# A minibinder at the surface of an Adlercreutzia methyltransferase

We begin with a 67-residue minibinder built around two helices, which has no settled position on its target, the methylated-DNA--protein-cysteine methyltransferase from Adlercreutzia. Every structure and outcome here is computed, and none is measured.

Target sequence: MPSTTRSTFFTYPTKFGPVTIAADGTAVTAVSFGEQNLPGDRQPTALTTEAANQIMAYLAGQRSAFTVPMRPEGSAFQQEVWKAAANIPYGHTTTARALAETLGHPGSFRSVGAALRACPTPLLVPTHRIVTATGKPTDDINAALLKLEQQPLTR

Starting design: VRPMSLEEMFRKVAELMEEYLRVKRELRRAGGGSEEARRLREEAESLASQAYQLMEEIAREQRRRRQ

In silico complex, binder last:
Amino acid sequence: MPSTTRSTFFTYPTKFGPVTIAADGTAVTAVSFGEQNLPGDRQPTALTTEAANQIMAYLAGQRSAFTVPMRPEGSAFQQEVWKAAANIPYGHTTTARALAETLGHPGSFRSVGAALRACPTPLLVPTHRIVTATGKPTDDINAALLKLEQQPLTR
Amino acid sequence: VRPMSLEEMFRKVAELMEEYLRVKRELRRAGGGSEEARRLREEAESLASQAYQLMEEIAREQRRRRQ
Repeated sequence: MPSTTRSTFFTYPTKFGPVTIAADGTAVTAVSFGEQNLPGDRQPTALTTEAANQIMAYLAGQRSAFTVPMRPEGSAFQQEVWKAAANIPYGHTTTARALAETLGHPGSFRSVGAALRACPTPLLVPTHRIVTATGKPTDDINAALLKLEQQPLTR
Repeated sequence: VRPMSLEEMFRKVAELMEEYLRVKRELRRAGGGSEEARRLREEAESLASQAYQLMEEIAREQRRRRQ
């Protein structure tokens, strides 16, 4: 099928406030905190609703991983970084420098950091598990997500 | 009374979320501490709860249809 598959997005309530989810019919392409107006049709679909259910369960401390398909668009380098970040285990953290070393690009940790910040599907790619060199979360949302991950899972 | 189809459930979720977002925008304009702000918070919570319950029903129906 050509790339003219219809894009959709919709905004869902969560414990962390509204979350906007976009998909291309077969995979999630964006996750954003807050109400966003994105390209495509503003309507819930089976895929965006399933992604929302998984995100709601994660934010409630009820799941540690996601099974919805994702297709974050980006350069080949960005894709490589996001795939590596997806392997950071729940409840663990690392740094952009350590991730760059894992990728065989130790001199590129600034570019790795930029790729992580550019990820269109945070949560599904656990970019919040990247901390500063001194072990601190990079913003208040990431701090709250890391604190959530320090709690035992419920059901 | 007839159970909603999956398509009807998606339309209802969309309706609930549109109203929830409208209420949230009104709440932001009302400022904190007023009786109107309290009413709007309660309305937003009710709409979110209804959407959540319906989203769980959709998930169950989707799993059933995949079988």

Each mutant is made from, and compared with, the best design so far, which I call the working design.

## Along both binder helices

Our first replacement is E18R, reversing a charge on the binder's first helix, where the glutamate has no identifiable partner. Per the model, it probably lowers affinity. The binder still has no reliable placement, so contacts cannot tell us why.

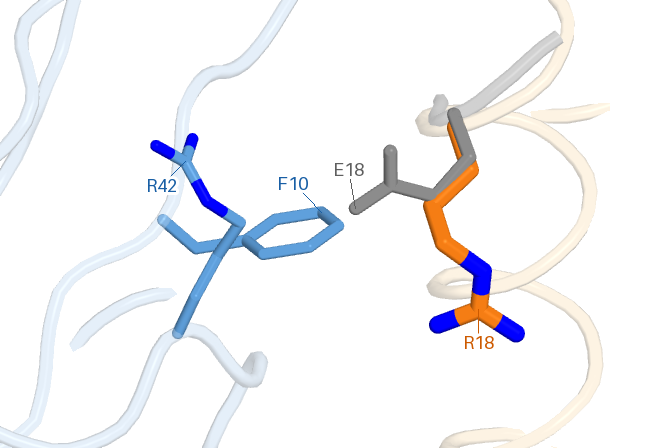
E18R is shown near target F10 and R42, with the old side chain gray, the new one orange and target residues blue. Throughout, dashed lines are the polar contacts of just the one model drawn; only those that persist from model to model count as bonds in the text.

On the second helix, M55I replaces a methionine that likewise has no assignable contacts. Predicted binding improves greatly. The binder now docks, with I55 against target Y12 and the helical residues T49, N53 and M56. A stiffer, branched hydrophobic side chain may fit this junction of strand and helix better. We keep it.

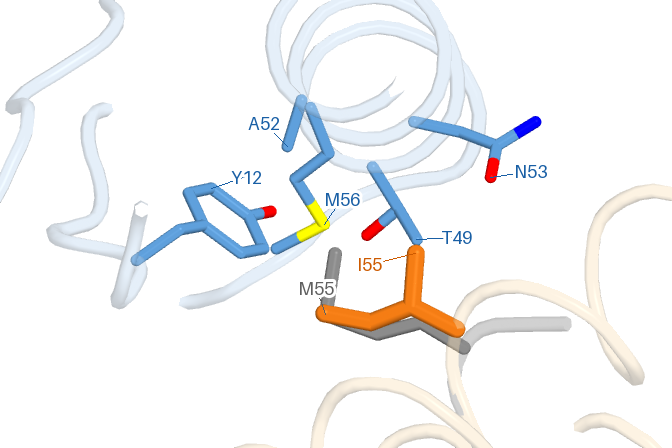
M55I is shown with target Y12, T49, N53 and M56.

Farther along, binder Q62 rests on target A46, and Q62N shortens it by one carbon. With this replacement, the complex is expected to be much less stable. Asparagine only grazes A46, and distant contacts vanish, including a salt bridge from binder E18 to target R42. Glutamine's reach may help seat the whole binder.

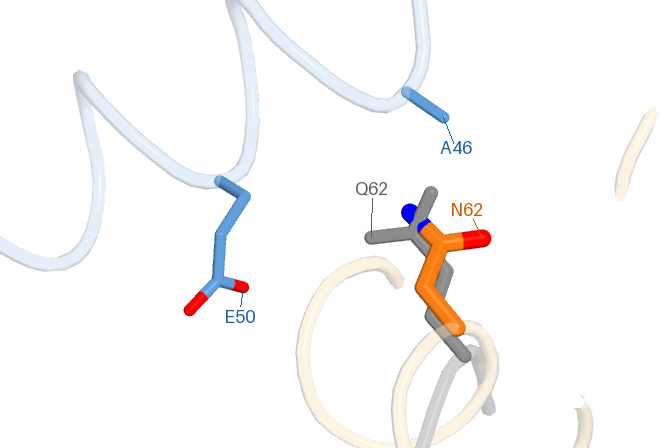
Q62N is shown near target A46 and E50.

E18W exchanges that bridging glutamate for tryptophan. In this mutant, the binder's modelled hold is far weaker. Docking becomes uncertain, plausibly because a bulky neutral ring cannot replace the charge pairing with target R42.

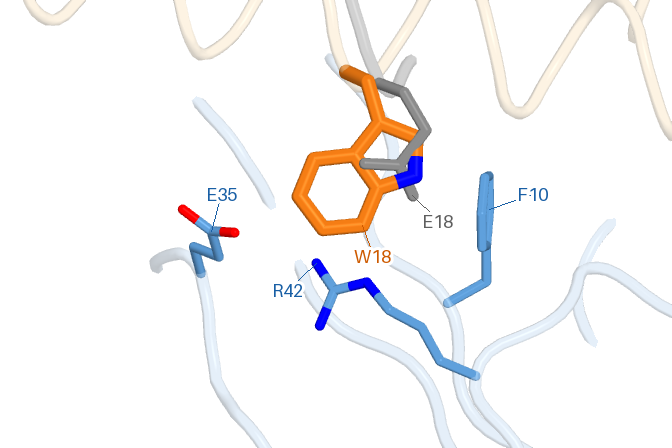
E18W is shown with target F10, E35 and R42.

Next come A14L and L21F together, on the first helix. Binder A14 touches target F10 and P44, while L21 touches target T11, P18 and E35. With both included, the binder is predicted to fall far short of the working design. It loses its defined position. Either larger side chain could crowd the interface, but we cannot separate them.

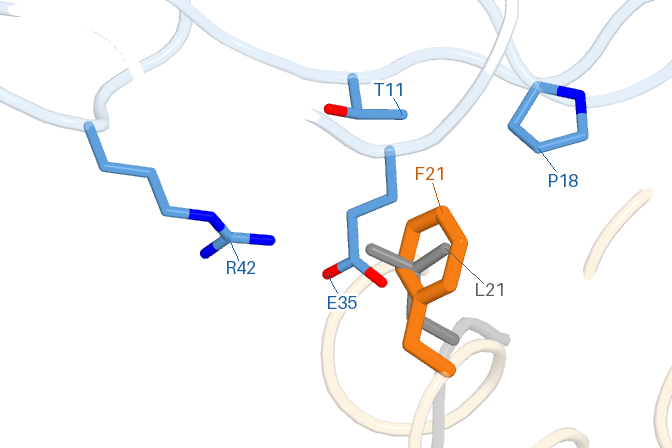
L21F is shown with target T11, P18 and E35.

## Around target P18

K24Y puts a ring on the first helix, where lysine makes no lasting target contact. This mutant should, by prediction, bind more tightly than the working design. Tyrosine lies against target P18, probably extending the interface, since aromatic faces pair well with proline rings. We carry it forward with M55I.

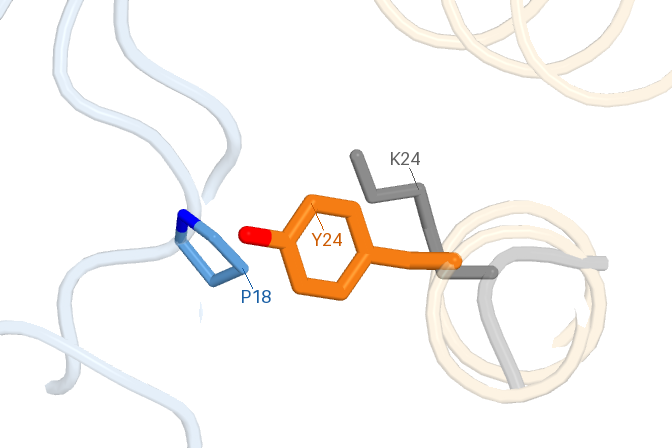
K24Y is shown beside target P18.

One turn back, L21D puts an acid in place of the leucine touching target T11, P18 and E35. The model suggests a steep drop in affinity. No dependable arrangement remains. Aspartate likely gives up nonpolar contact while bringing negative charge toward target E35.

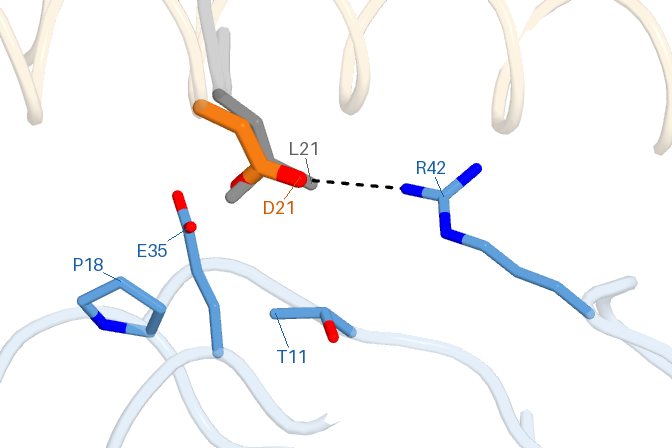
L21D is shown with target T11, P18 and E35.

## From target P44 across to P13

Binder F10, early in the first helix, lies along target P44, T45, A46 and T49, and F10Y adds a hydroxyl. Computed binding holds about level. Tyrosine keeps the same partners, suggesting that the shared ring does the work. Phenylalanine stays.

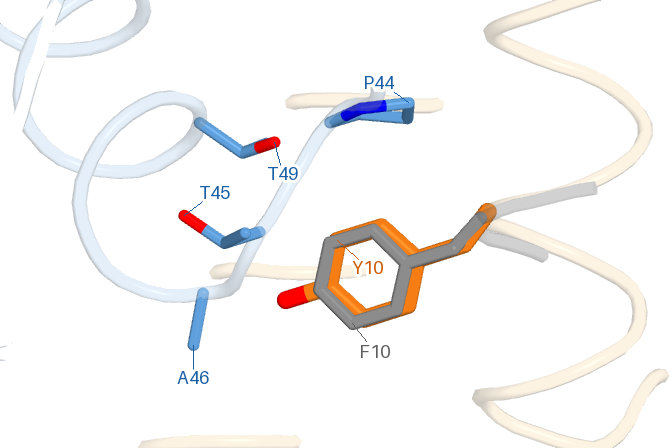
Binder F10Y is shown with target P44, T45, A46 and T49.

A51W enlarges a second-helix alanine that touches target P13. If the binder acquires it, the predicted complex is far less stable. The model cannot place the binder with confidence, perhaps because tryptophan needs more room than this close approach allows.

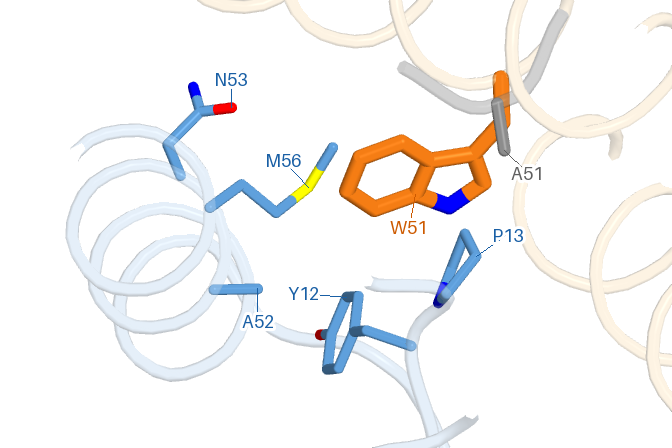
A51W is shown with target Y12, P13 and M56.

Next door, Y52L replaces a tyrosine that contacts target P13, T14 and M56 and hydrogen-bonds to the backbone of target K15. In this mutant, the computed grip is weaker. Leucine keeps only P13 and M56, and the binder shifts, its F10 leaving target T45, A46 and T49 for Q43. Leucine may be too short or awkwardly branched to make up for the ring.

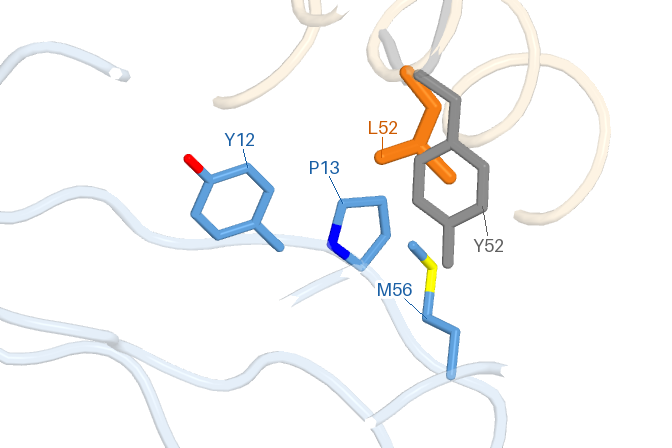
Y52L is shown with target Y12, P13 and M56, the old binder laid onto the new pose.

A14E and I55Q make two nonpolar positions polar: the alanine against target F10 and P44, and the isoleucine against target Y12, T49, N53 and M56. Carrying both, the binder is expected to trail the working design badly. Its docking is no longer clear. Burying polar groups may be costly at either site.

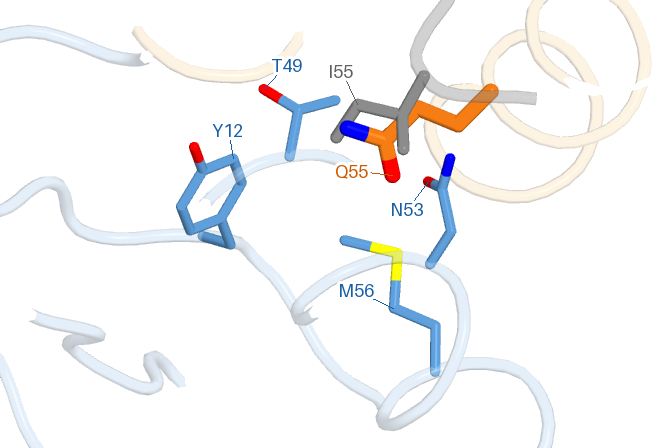
I55Q is shown with target Y12, T49, N53 and M56.

## The target's strands and nearby charges

Now E18W returns, paired with L21M. Binder E18 bridges to target R42, and L21 meets target T11, P18 and E35. This mutant should bind less tightly than the working design, according to the model. Tryptophan finds no consistent partner, methionine keeps P18 and E35 but misses T11, and binder A51 leaves target P13. The lost salt bridge may contribute, though neither replacement is isolated here.

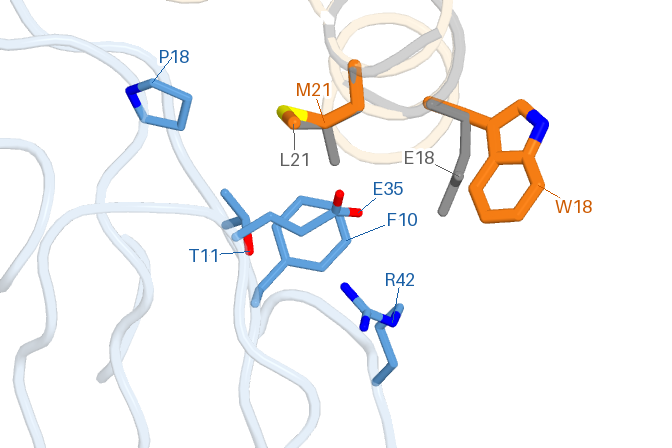
L21M and E18W are shown with target T11, P18, E35 and R42.

R25Y and A59Q alter one position on each helix. Binder R25 pairs with target E35 but sits near the positive target R42, while A59 brushes target E50 and N53. Per the model, the pair probably leaves affinity about unchanged. Tyrosine only skims E35, glutamine settles against E50 and N53, and binder M17 gains target T11. Gains and losses may cancel, and we keep neither replacement.

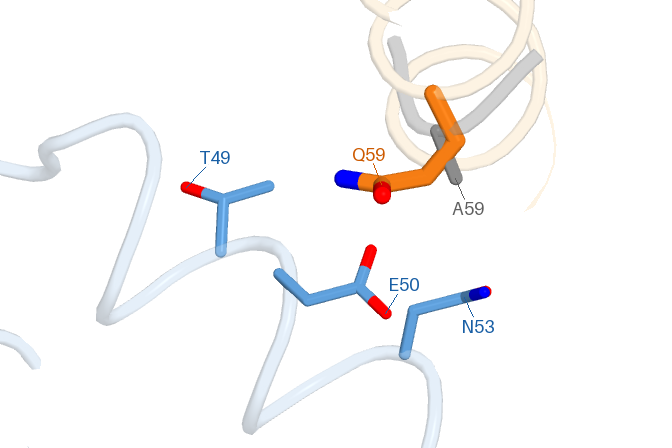
A59Q is shown with target T49, E50 and N53.

M17R puts a charge on the first helix, where methionine covers target F10, Y12 and P13. Predicted binding worsens sharply. Arginine touches target F10 and T11 and hydrogen-bonds to the T11 backbone, but lies near target R42, whose bridge to binder E18 disappears. Repulsion and lost nonpolar contact probably outweigh the new bond.

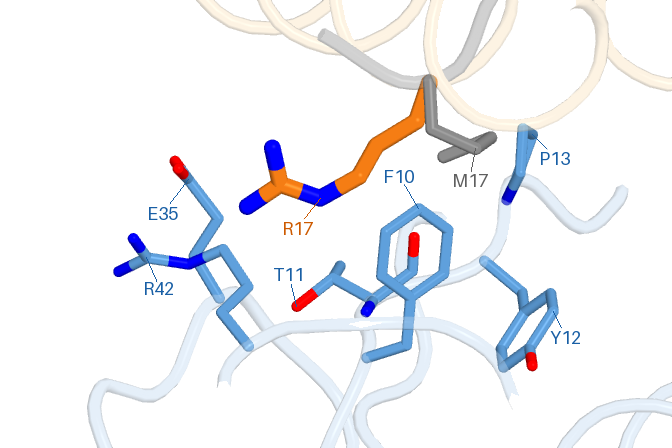
M17R is shown with target F10, T11, Y12, P13 and R42.

Y24L swaps the ring on target P18 for a branched chain. Assuming this replacement, the modelled complex is less stable. Leucine still touches P18, so the partners alone do not explain it. A flat ring may simply cover proline better.

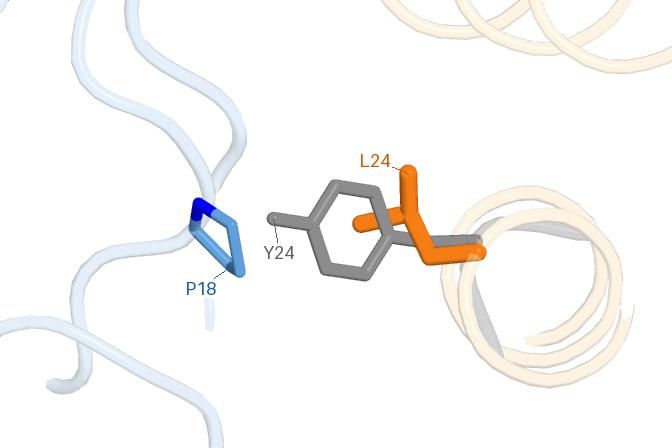
Y24L is shown beside target P18.

## The face of the binder's second helix

Y52M revisits the tyrosine that touches target P13, T14 and M56 and bonds to the K15 backbone. In this mutant, the binder's predicted hold is stronger. Methionine contacts target Y12, P13 and M56. The binder shifts, its F10 moving as with Y52L, while its V13 reaches target F10 and its Y24 reaches target G17. Both leucine and methionine forfeit the hydrogen bond, so the difference may lie in methionine's flexible reach to Y12. We keep it.

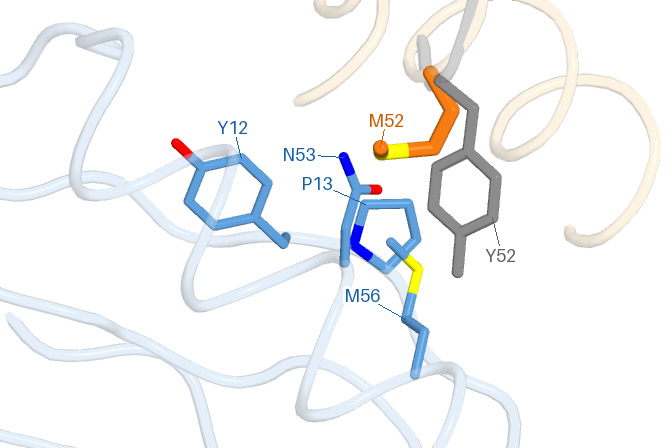
Y52M is shown with target Y12, P13 and M56, the old binder laid onto the new pose.

V1L and A59V arrive together. Binder V1, at the chain's tip, has no persistent target contact, and A59 now touches target T49. With both included, the binder is predicted to outbind the working design. L1 remains unengaged, while V59 nestles against target P44, T45 and A46. Binder Y20 gains hydrogen bonds to the target backbone at T14 and G17, although M17 loses target F10 and Y12. Valine's added contact is a plausible cause, but neither replacement is tried alone. Both stay.

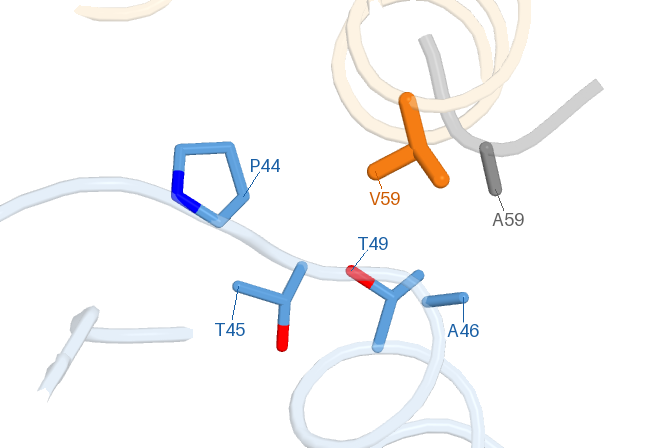
A59V is shown with target P44, T45, A46 and T49.

## The interface as a whole

The best design combines V1L, K24Y, Y52M, M55I and A59V. It has a confidently modelled interface and is predicted to bind far better than the start.

Final design: LRPMSLEEMFRKVAELMEEYLRVYRELRRAGGGSEEARRLREEAESLASQAMQLIEEIVREQRRRRQ

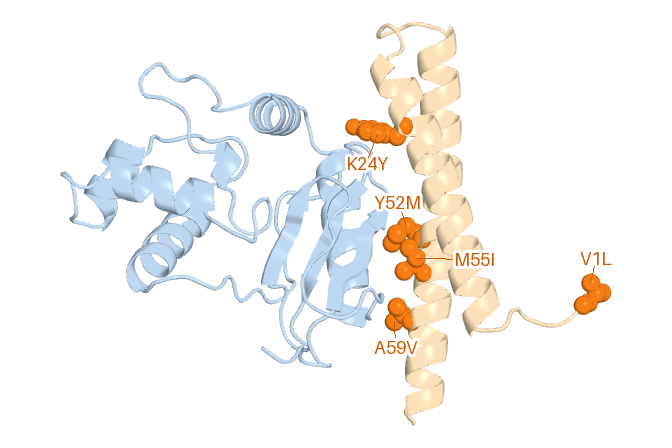
The final complex shows the target in pale blue and the binder in pale orange, with side chains that differ from the start as orange spheres.

So what does this target want? The predictions favor a largely nonpolar face with carefully sized side chains. On the binder's second helix, that means flexible M52 against target Y12, P13 and M56, branched I55 now against target F10, Y12 and P44, and glutamine's length at 62. Valine appears to suit 59.

On the first helix, they favor an aromatic ring at 24, which ends up against target F16 and G17, and nonpolar M17 and L21 over target P13 and P18. Either phenylalanine or tyrosine serves at 10. Binder Y20 supplies hydrogen bonds to the target backbone, though it is never varied. Glutamate remains preferred at 18, even though its salt bridge is absent from the final interface.

The predictions argue against arginine at 17, aspartate at 21, tryptophan at 51 and leucine at 24 or 52. More tentatively, since the evidence comes from paired replacements, they favor keeping 14 small and polar groups away from 55.